Client: The target is retinol binding protein 7: MPADLSGTWNLVSSDNFEGYMLALGIDFATRKIAKLLKPQKVIEQNGDSFTIHTNSSLRNYLVKFKVGEEFDEDNKGLDNRKCKSLVTWDNDRLTCVQKGEKKNRGWTHWIEGDELHLEMFCEGQVCKQTFQRA

The starting nanobody, numbered sequentially like the target, is: EVQLVESGGGLVQPGGSLRLSCTTSTSIFIPSIMGWYRQAPGKQRELVASITSDGIAVYADSMKGRFTISRDNARNTVFLEMNNLTTEDTAVYYCNAKFRENLRDGYEYWGQGTQVTVSS

In silico complex, binder last:
């Protein structure tokens, strides 16, 4: 029985977002703005099919995927890189590998209690974010 | 082709004020971020201020309190109000715009620059 990540989630904490953005090559002005933002994440989960919206003043991003099926991802509004991305379950953690120019790039989403947790990683940097239900 | 046109530079005495403006050539696309950078002779270009299309502004720490960035999306124009100027503010000031979409020449565009000179 896979975890149910569906819901509307508001950012409550972010650790090392600067390091993650630096690894992606995001310019100083954009990083300075992005650290002030508190994006809302909307996850729609239907079996192994997901639609995830990540919305803020700077960027509205939509990704659709099916677990176990590789897809083309265009990181518009972040670093604008194209990736071959694959999402799988690792126990109750939804884990994505984003294959492309940047090495060791991906993310993991999971639930602990009433919180949604996100780790985003790129090369040697890890950003940890925590969300609460809206 | 997206072009950025700066105006408002010039010669001013210490303690004086200037208002820079920059207009983009396209009204179809609204930049997600517009900003001002400056470069003094022999120095690297540095951020002065940036502002999002919905009004979130950030400033370099050295600019606090003296400069105000604003934008008019209807006129596709960004402004920099510069007050209490000192000789250390002498530089070429460049307008910058970042778009969410890859336009003909990319996501980021720069103006030609406008000279600001603070001198007695």
């Amino acid at each position: 029985m896979p975890a149910d990540l569906s819901g509307t989630w508001n950012l409550v904490s972010s650790d090392n977002f600067e390091g993650y953005m630096l690894a992606l090559g995001i310019d100083f002005a954009t990083r300075k703005i992005a650290k002030l933002l508190k994006p809302q994440k909307v996850i729609e989960q239907n079996g192994d099919s997901f639609t995830i919206h990540t919305n803020s003043s700077l960027r509205n991003y939509l990704v659709k995927f099916k677990v176990g099926e590789e897809f083309d991802e265009d990181n518009k509004g972040l670093d604008n890189r194209k990736c071959k991305s694959l999402v799988t379950w690792d126990n109750d953690r939804l884990t994505c590998v984003q294959k492309g120019e940047k090495k060791n790039r991906g993310w993991t989403h999971w639930i602990e209690g009433d919180e949604l947790h996100l780790e985003m990683f790129c090369e040697g940097q890890v950003c940890k974010q925590t969300f609460q239900r809206a | 082709e997206v072009q950025l046109v700066e105006s408002g530079g010039g010669l001013v005495q210490p303690g004086g004020s200037l208002r820079l403006s920059c207009t983009t050539s396209t009204s179809i696309f609204i930049p997600s971020i517009m900003g001002w950078y400056r470069q003094a002779p022999g120095k690297q270009r540095e951020l002065v201020a940036s502002i999002t299309s919905d009004g979130i502004a950030v400033y370099a720490d050295s600019m606090k309190g003296r400069f105000t960035i604003s934008r008019d999306n209807a006129r596709n124009t960004v402004f920099l109000e510069m007050n209490n100027l000192t000789t250390e503010d002498t530089a070429v000031y460049y307008c910058n715009a970042k778009f969410r979409e890859n336009l003909r020449d990319g996501y980021e565009y720069w103006g030609q620059g406008t000279q600001v000179t603070v001198s007695s």

Consultant: All structures and outcomes here are model predictions, untested by experiment.

Client: In the first trial, does E101W lower binding?

Consultant: Yes, predicted binding falls sharply. E101, in the binder's CDR3, forms a salt bridge with target K76, and the variant has no reliable pose. Losing that charge pair may unsettle this particular arrangement.

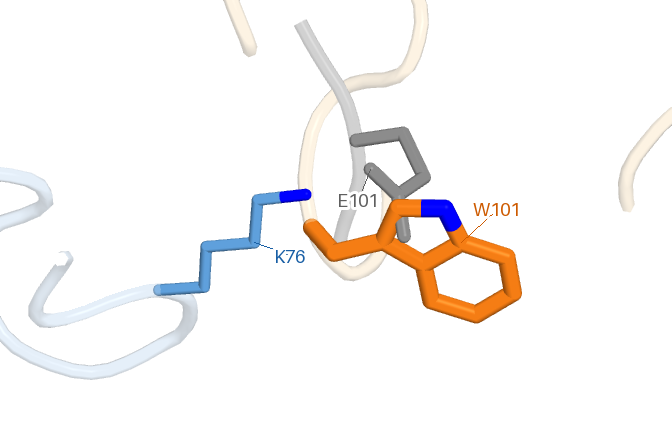
E101W near target K76, overlaid on the earlier pose, with the old side chain gray, the new one orange and target residues blue. Only one of the repeated predictions is pictured each time, with dashes for its possible hydrogen bonds; a bond that most other predictions lack is treated as absent in the text.

Client: Should S50F bind worse than the current lead, our starting design?

Consultant: Yes, it is predicted to be far worse. S50 in CDR2 only grazes target A29 and I33. With phenylalanine the model cannot place the binder confidently, suggesting too little room for a ring.

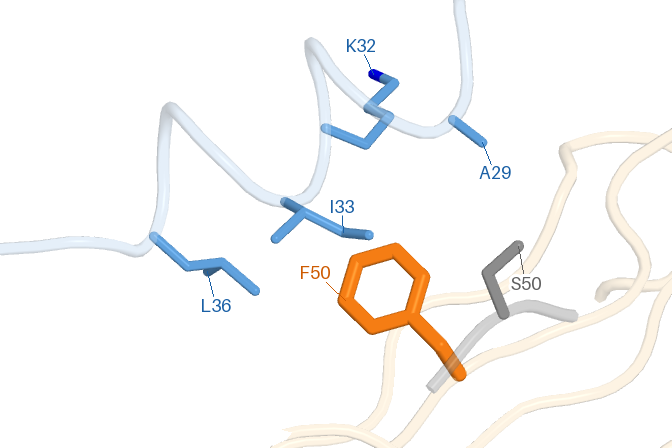
S50F beside target A29, K32, I33 and L36.

Client: Which binds more tightly, D54N+Y107N or the current lead?

Consultant: Neither; they look equivalent in the predictions. Position 54 in CDR2 loses its hydrogen bond to target S57, and 107 in CDR3 leaves target N80. The pose shifts, perhaps compensating: binder E101 and N102 reach N80, and L103 meets target T30. We retain the starting design.

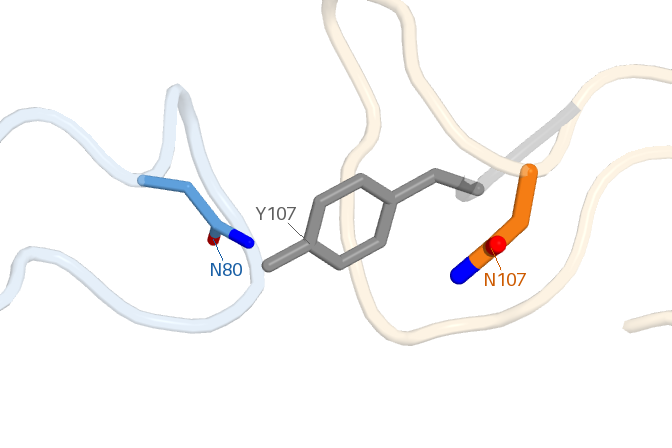
Y107N near target N80.

Client: How do you rate S50Y+D54T+I56S?

Consultant: Very harmful, by prediction. In CDR2, S50 and I56 touch the target lightly, while D54 bonds to target S57. No convincing pose remains. Another ring at 50 is suspect, though these mutations cannot be separated.

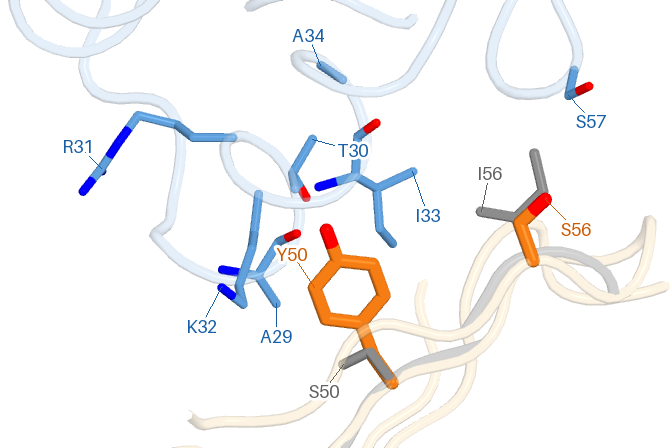
S50Y and I56S, overlaid on the earlier pose, near target A29 through A34 and S57.

Client: Should I56Q+V58E go into affinity maturation?

Consultant: No; it is expected to undermine binding badly. Binder I56 brushes target L36, L37 and S57, and V58 rests against target K32 and I33. The variant finds no dependable pose, perhaps because polar side chains suit this largely hydrophobic patch poorly.

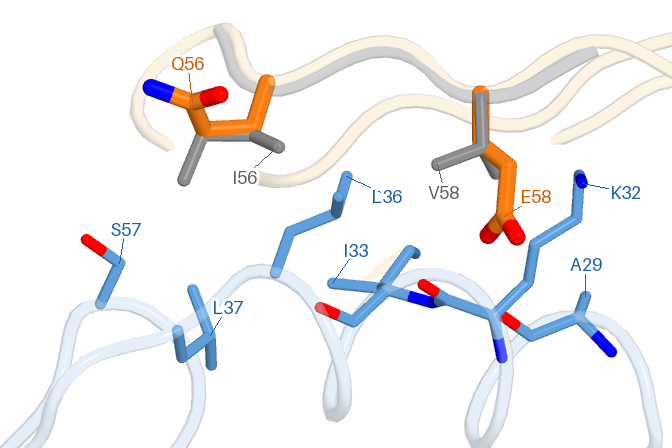
V58E and I56Q, overlaid on the earlier pose, near target K32, I33, L36 and L37.

Client: Give me a call on S50K+Y59W+Y107G: keep, cut or indifferent?

Consultant: Cut; modelled binding worsens greatly. Binder Y59 originally skims target K32 and Y107 lies against target N80, but the variant has no trustworthy pose. That N80 contact was expendable earlier, so I suspect the added bulk at 50 or 59.

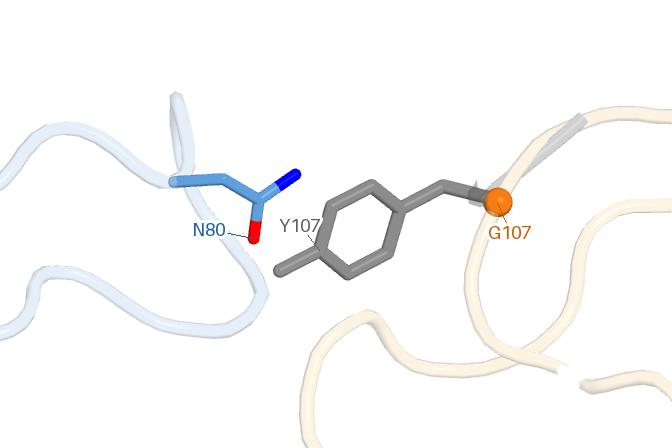
Y107G, overlaid on the earlier pose, near target N80.

Client: Does binding go down after I30R+T52I+Y107E?

Consultant: No, it is predicted to rise, making this the current lead. In CDR2, I52 keeps threonine's contact with target I33 and adds S57. Neither R30 in CDR1 nor E107 touches the target steadily. As the pose shifts, binder V58 reaches target L36 and binder L103 reaches target T30 and L58, while binder K98 loses its salt bridge to D27. Better hydrophobic packing may explain the gain, but no mutation is isolated.

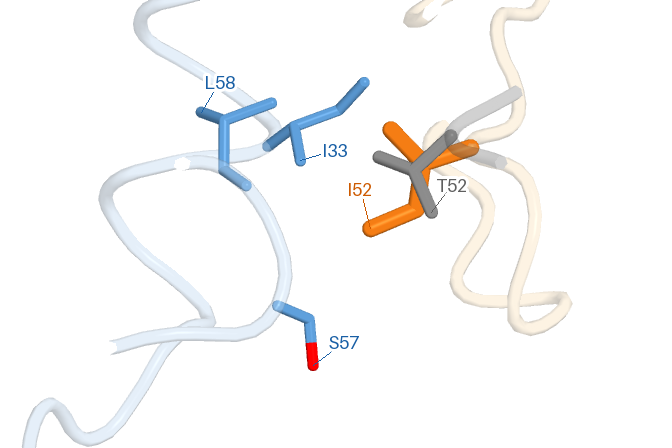
T52I beside target I33, S57 and L58.

Client: Would S50F+N102I+R104Y bind worse than the current lead?

Consultant: Yes, much worse in the model. In the lead's CDR3, N102 lies against target N80, and R104 against G25, D79 and R81, hydrogen bonding to the D79 backbone. The variant cannot be placed with confidence. S50F was damaging alone, so this says little about the other two.

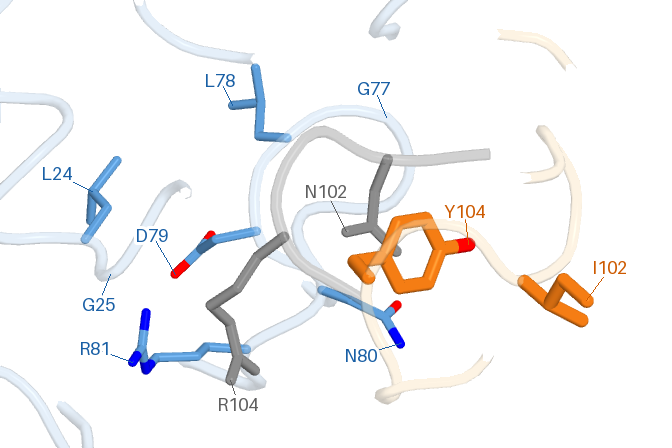
R104Y and N102I, overlaid on the earlier pose, near target G25 and G77 through R81.

Client: Compare S50L+Y59A+D105P with the current lead: which binds more tightly?

Consultant: The lead does, by prediction. L50 now presses against target A29 and I33, P105 gains target N80, and A59 loses tyrosine's faint K32 contact. However, binder I33, L47 and L103 lose target I33, A29 and L58, respectively. Leucine may fill the gap at its neighbors' expense.

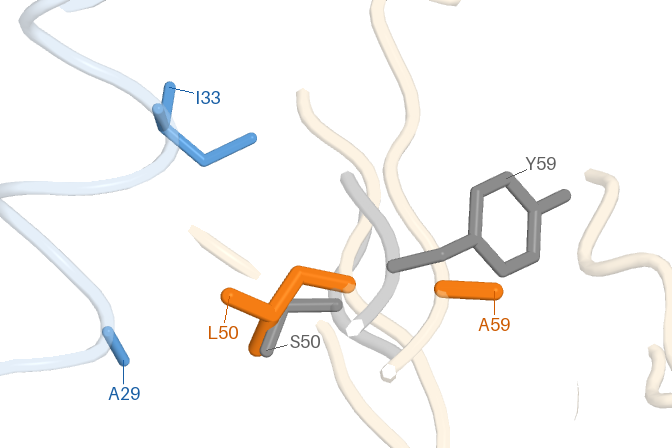
S50L and Y59A with target A29 and I33.

Client: Rate R100L+E108D for binding.

Consultant: Most likely beneficial, the model says, and it becomes the current lead. Neither original CDR3 residue has a steady target contact in the preceding lead. L100 now nestles against target L58, a plausible hydrophobic gain, while D108 makes no lasting contact. Binder K98 regains its salt bridge with target D27, although binder I33, L47 and I52 each shed a contact.

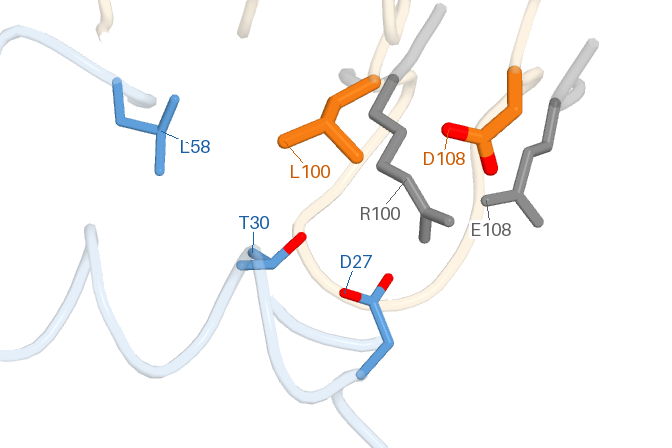
R100L and E108D near target D27, T30 and L58.

Client: Does I33L+K98V+L100Y belong in the maturation round?

Consultant: No; it seems to weaken predicted binding severely. The binder adopts a different pose. Its residue 33, in CDR1, moves from target T30 to K32 and I33. V98 trades the D27 salt bridge for contacts with target F28, A29 and K32, and Y100 leaves target L58. The new packing apparently cannot replace the old.

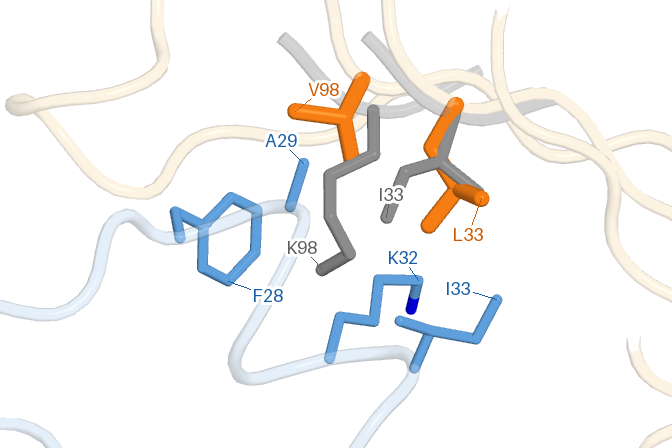
I33L and K98V near target F28, A29, K32 and I33, with the earlier binder overlaid on the new pose.

Client: Keep, cut or indifferent on I52Y+L103I?

Consultant: Cut; computed binding worsens sharply. Binder I52 sits against target I33, while L103 fits among target I26, L58, R59 and L78, with a backbone hydrogen bond to L78. No credible pose survives. Either tyrosine's bulk or isoleucine's different branching could be responsible.

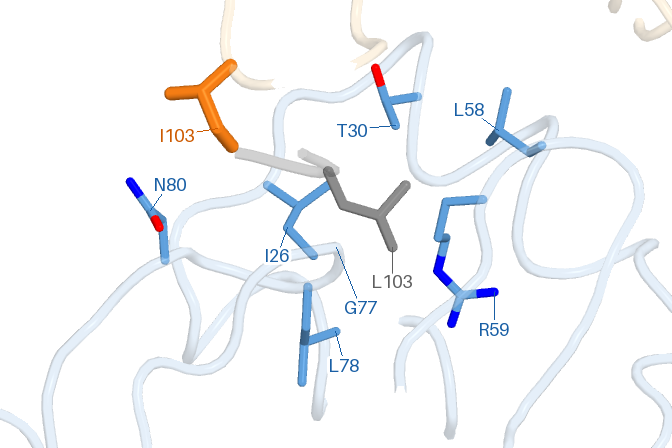
L103I, overlaid on the earlier pose, among target I26, L58, R59 and L78.

Client: And does I52V+L103I reduce binding?

Consultant: Yes, the predicted drop is again large. V52 keeps target I33 and adds S57, but I103 has no steady contact. The pose shifts, and binder N102 loses target G77, L78 and N80; gains around A29, K32 and I33 fall short. Since both trials share L103I, I infer that leucine's shape matters there.

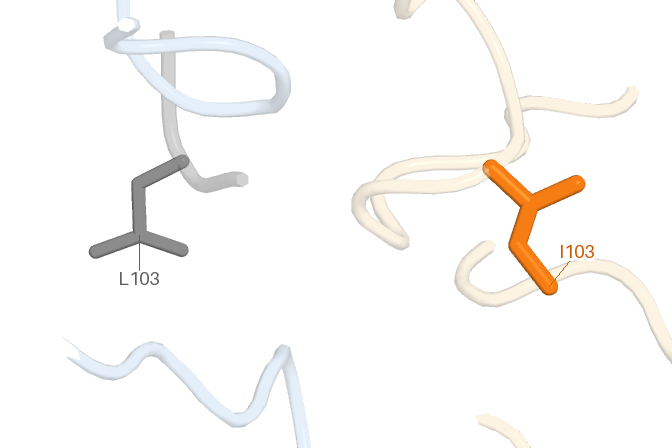
L103I, with the earlier binder overlaid on the new pose.

Client: Should N102S bind worse than the current lead?

Consultant: No, it is expected to bind better, and becomes the current lead. N102 lies along target G77 through N80, whereas serine touches only G77 and L78. Binder L103 gains a backbone hydrogen bond with G77, and D105 a hydrogen bond to N80. The smaller side chain probably lets the loops settle together.

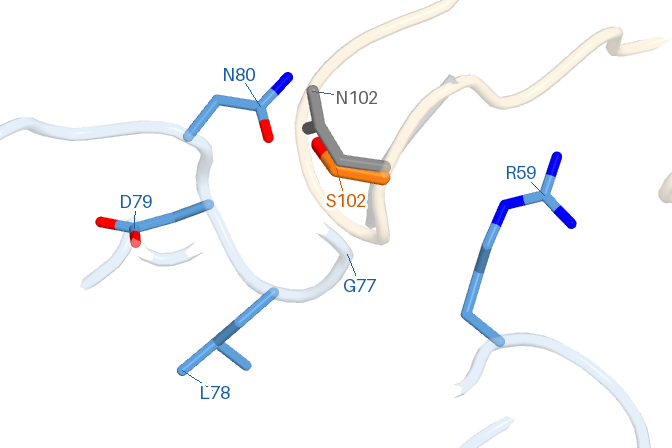
N102S beside target R59 and G77 through N80.

Client: Which is tighter, D54G+E101W or the current lead?

Consultant: Neither; predicted binding is about equal, so the lead stays. G54 loses the hydrogen bond to target S57. W101 gives up a backbone bond to target R59 and just brushes N80. Binder I33, L47 and I52 regain contacts, while L100, S102 and L103 each lose one. E101 no longer pairs with target K76 in this lead, which may explain why tryptophan is now tolerated.

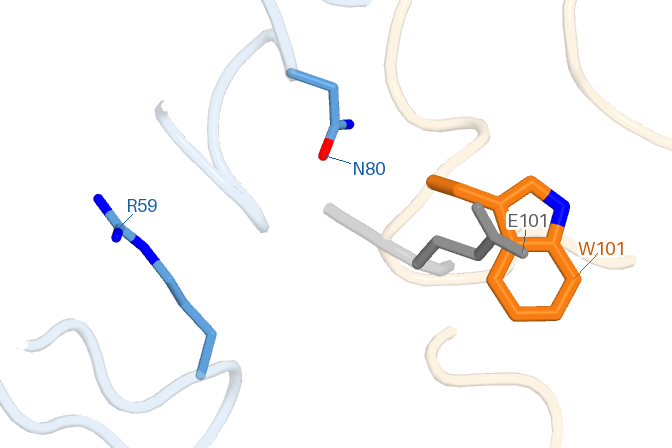
E101W near target R59 and N80.

Client: Which design is best overall?

Consultant: The one carrying I30R+T52I+R100L+N102S+Y107E+E108D. It is predicted to bind far better than the start, with a moderately confident interface: EVQLVESGGGLVQPGGSLRLSCTTSTSIFRPSIMGWYRQAPGKQRELVASIISDGIAVYADSMKGRFTISRDNARNTVFLEMNNLTTEDTAVYYCNAKFLESLRDGEDYWGQGTQVTVSS

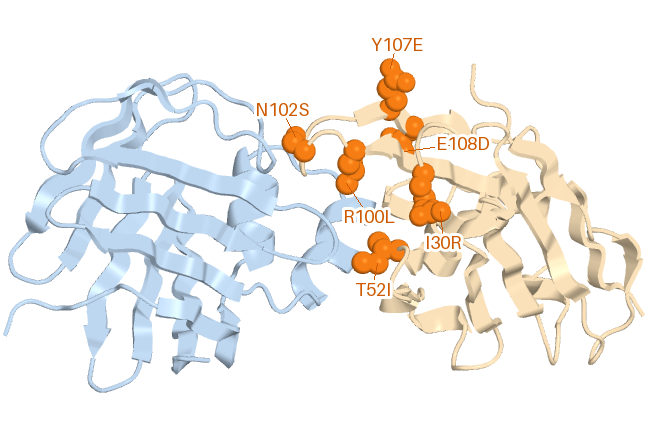
The final complex, with the target pale blue, the binder pale orange and mutated side chains as orange spheres.

Client: What does this target want from a binder?

Consultant: The predictions favor moderately sized hydrophobic side chains against its helical patch: binder I33 on target T30 and L58, L47 on F28, I52 on I33, I56 on L36, and V58 on K32 and I33. Position 50 does best as serine; every larger replacement appears in a poorer design.

In CDR3, they favor leucine at 100 against target L58, leucine at 103 among target I26, L58, R59 and L78, and a small serine at 102. Binder L103 and R104 hydrogen bond to the target backbone along G77 to D79, with D105 bonding to N80 and K98 pairing with D27. Positions 54 and 107 look more forgiving, and tolerance at 101 depends on context.

Avoid bulk at 50 and isoleucine at 103. On weaker evidence from combined mutations, also avoid rings at 52 and 100, and polar replacements at 56 and 58.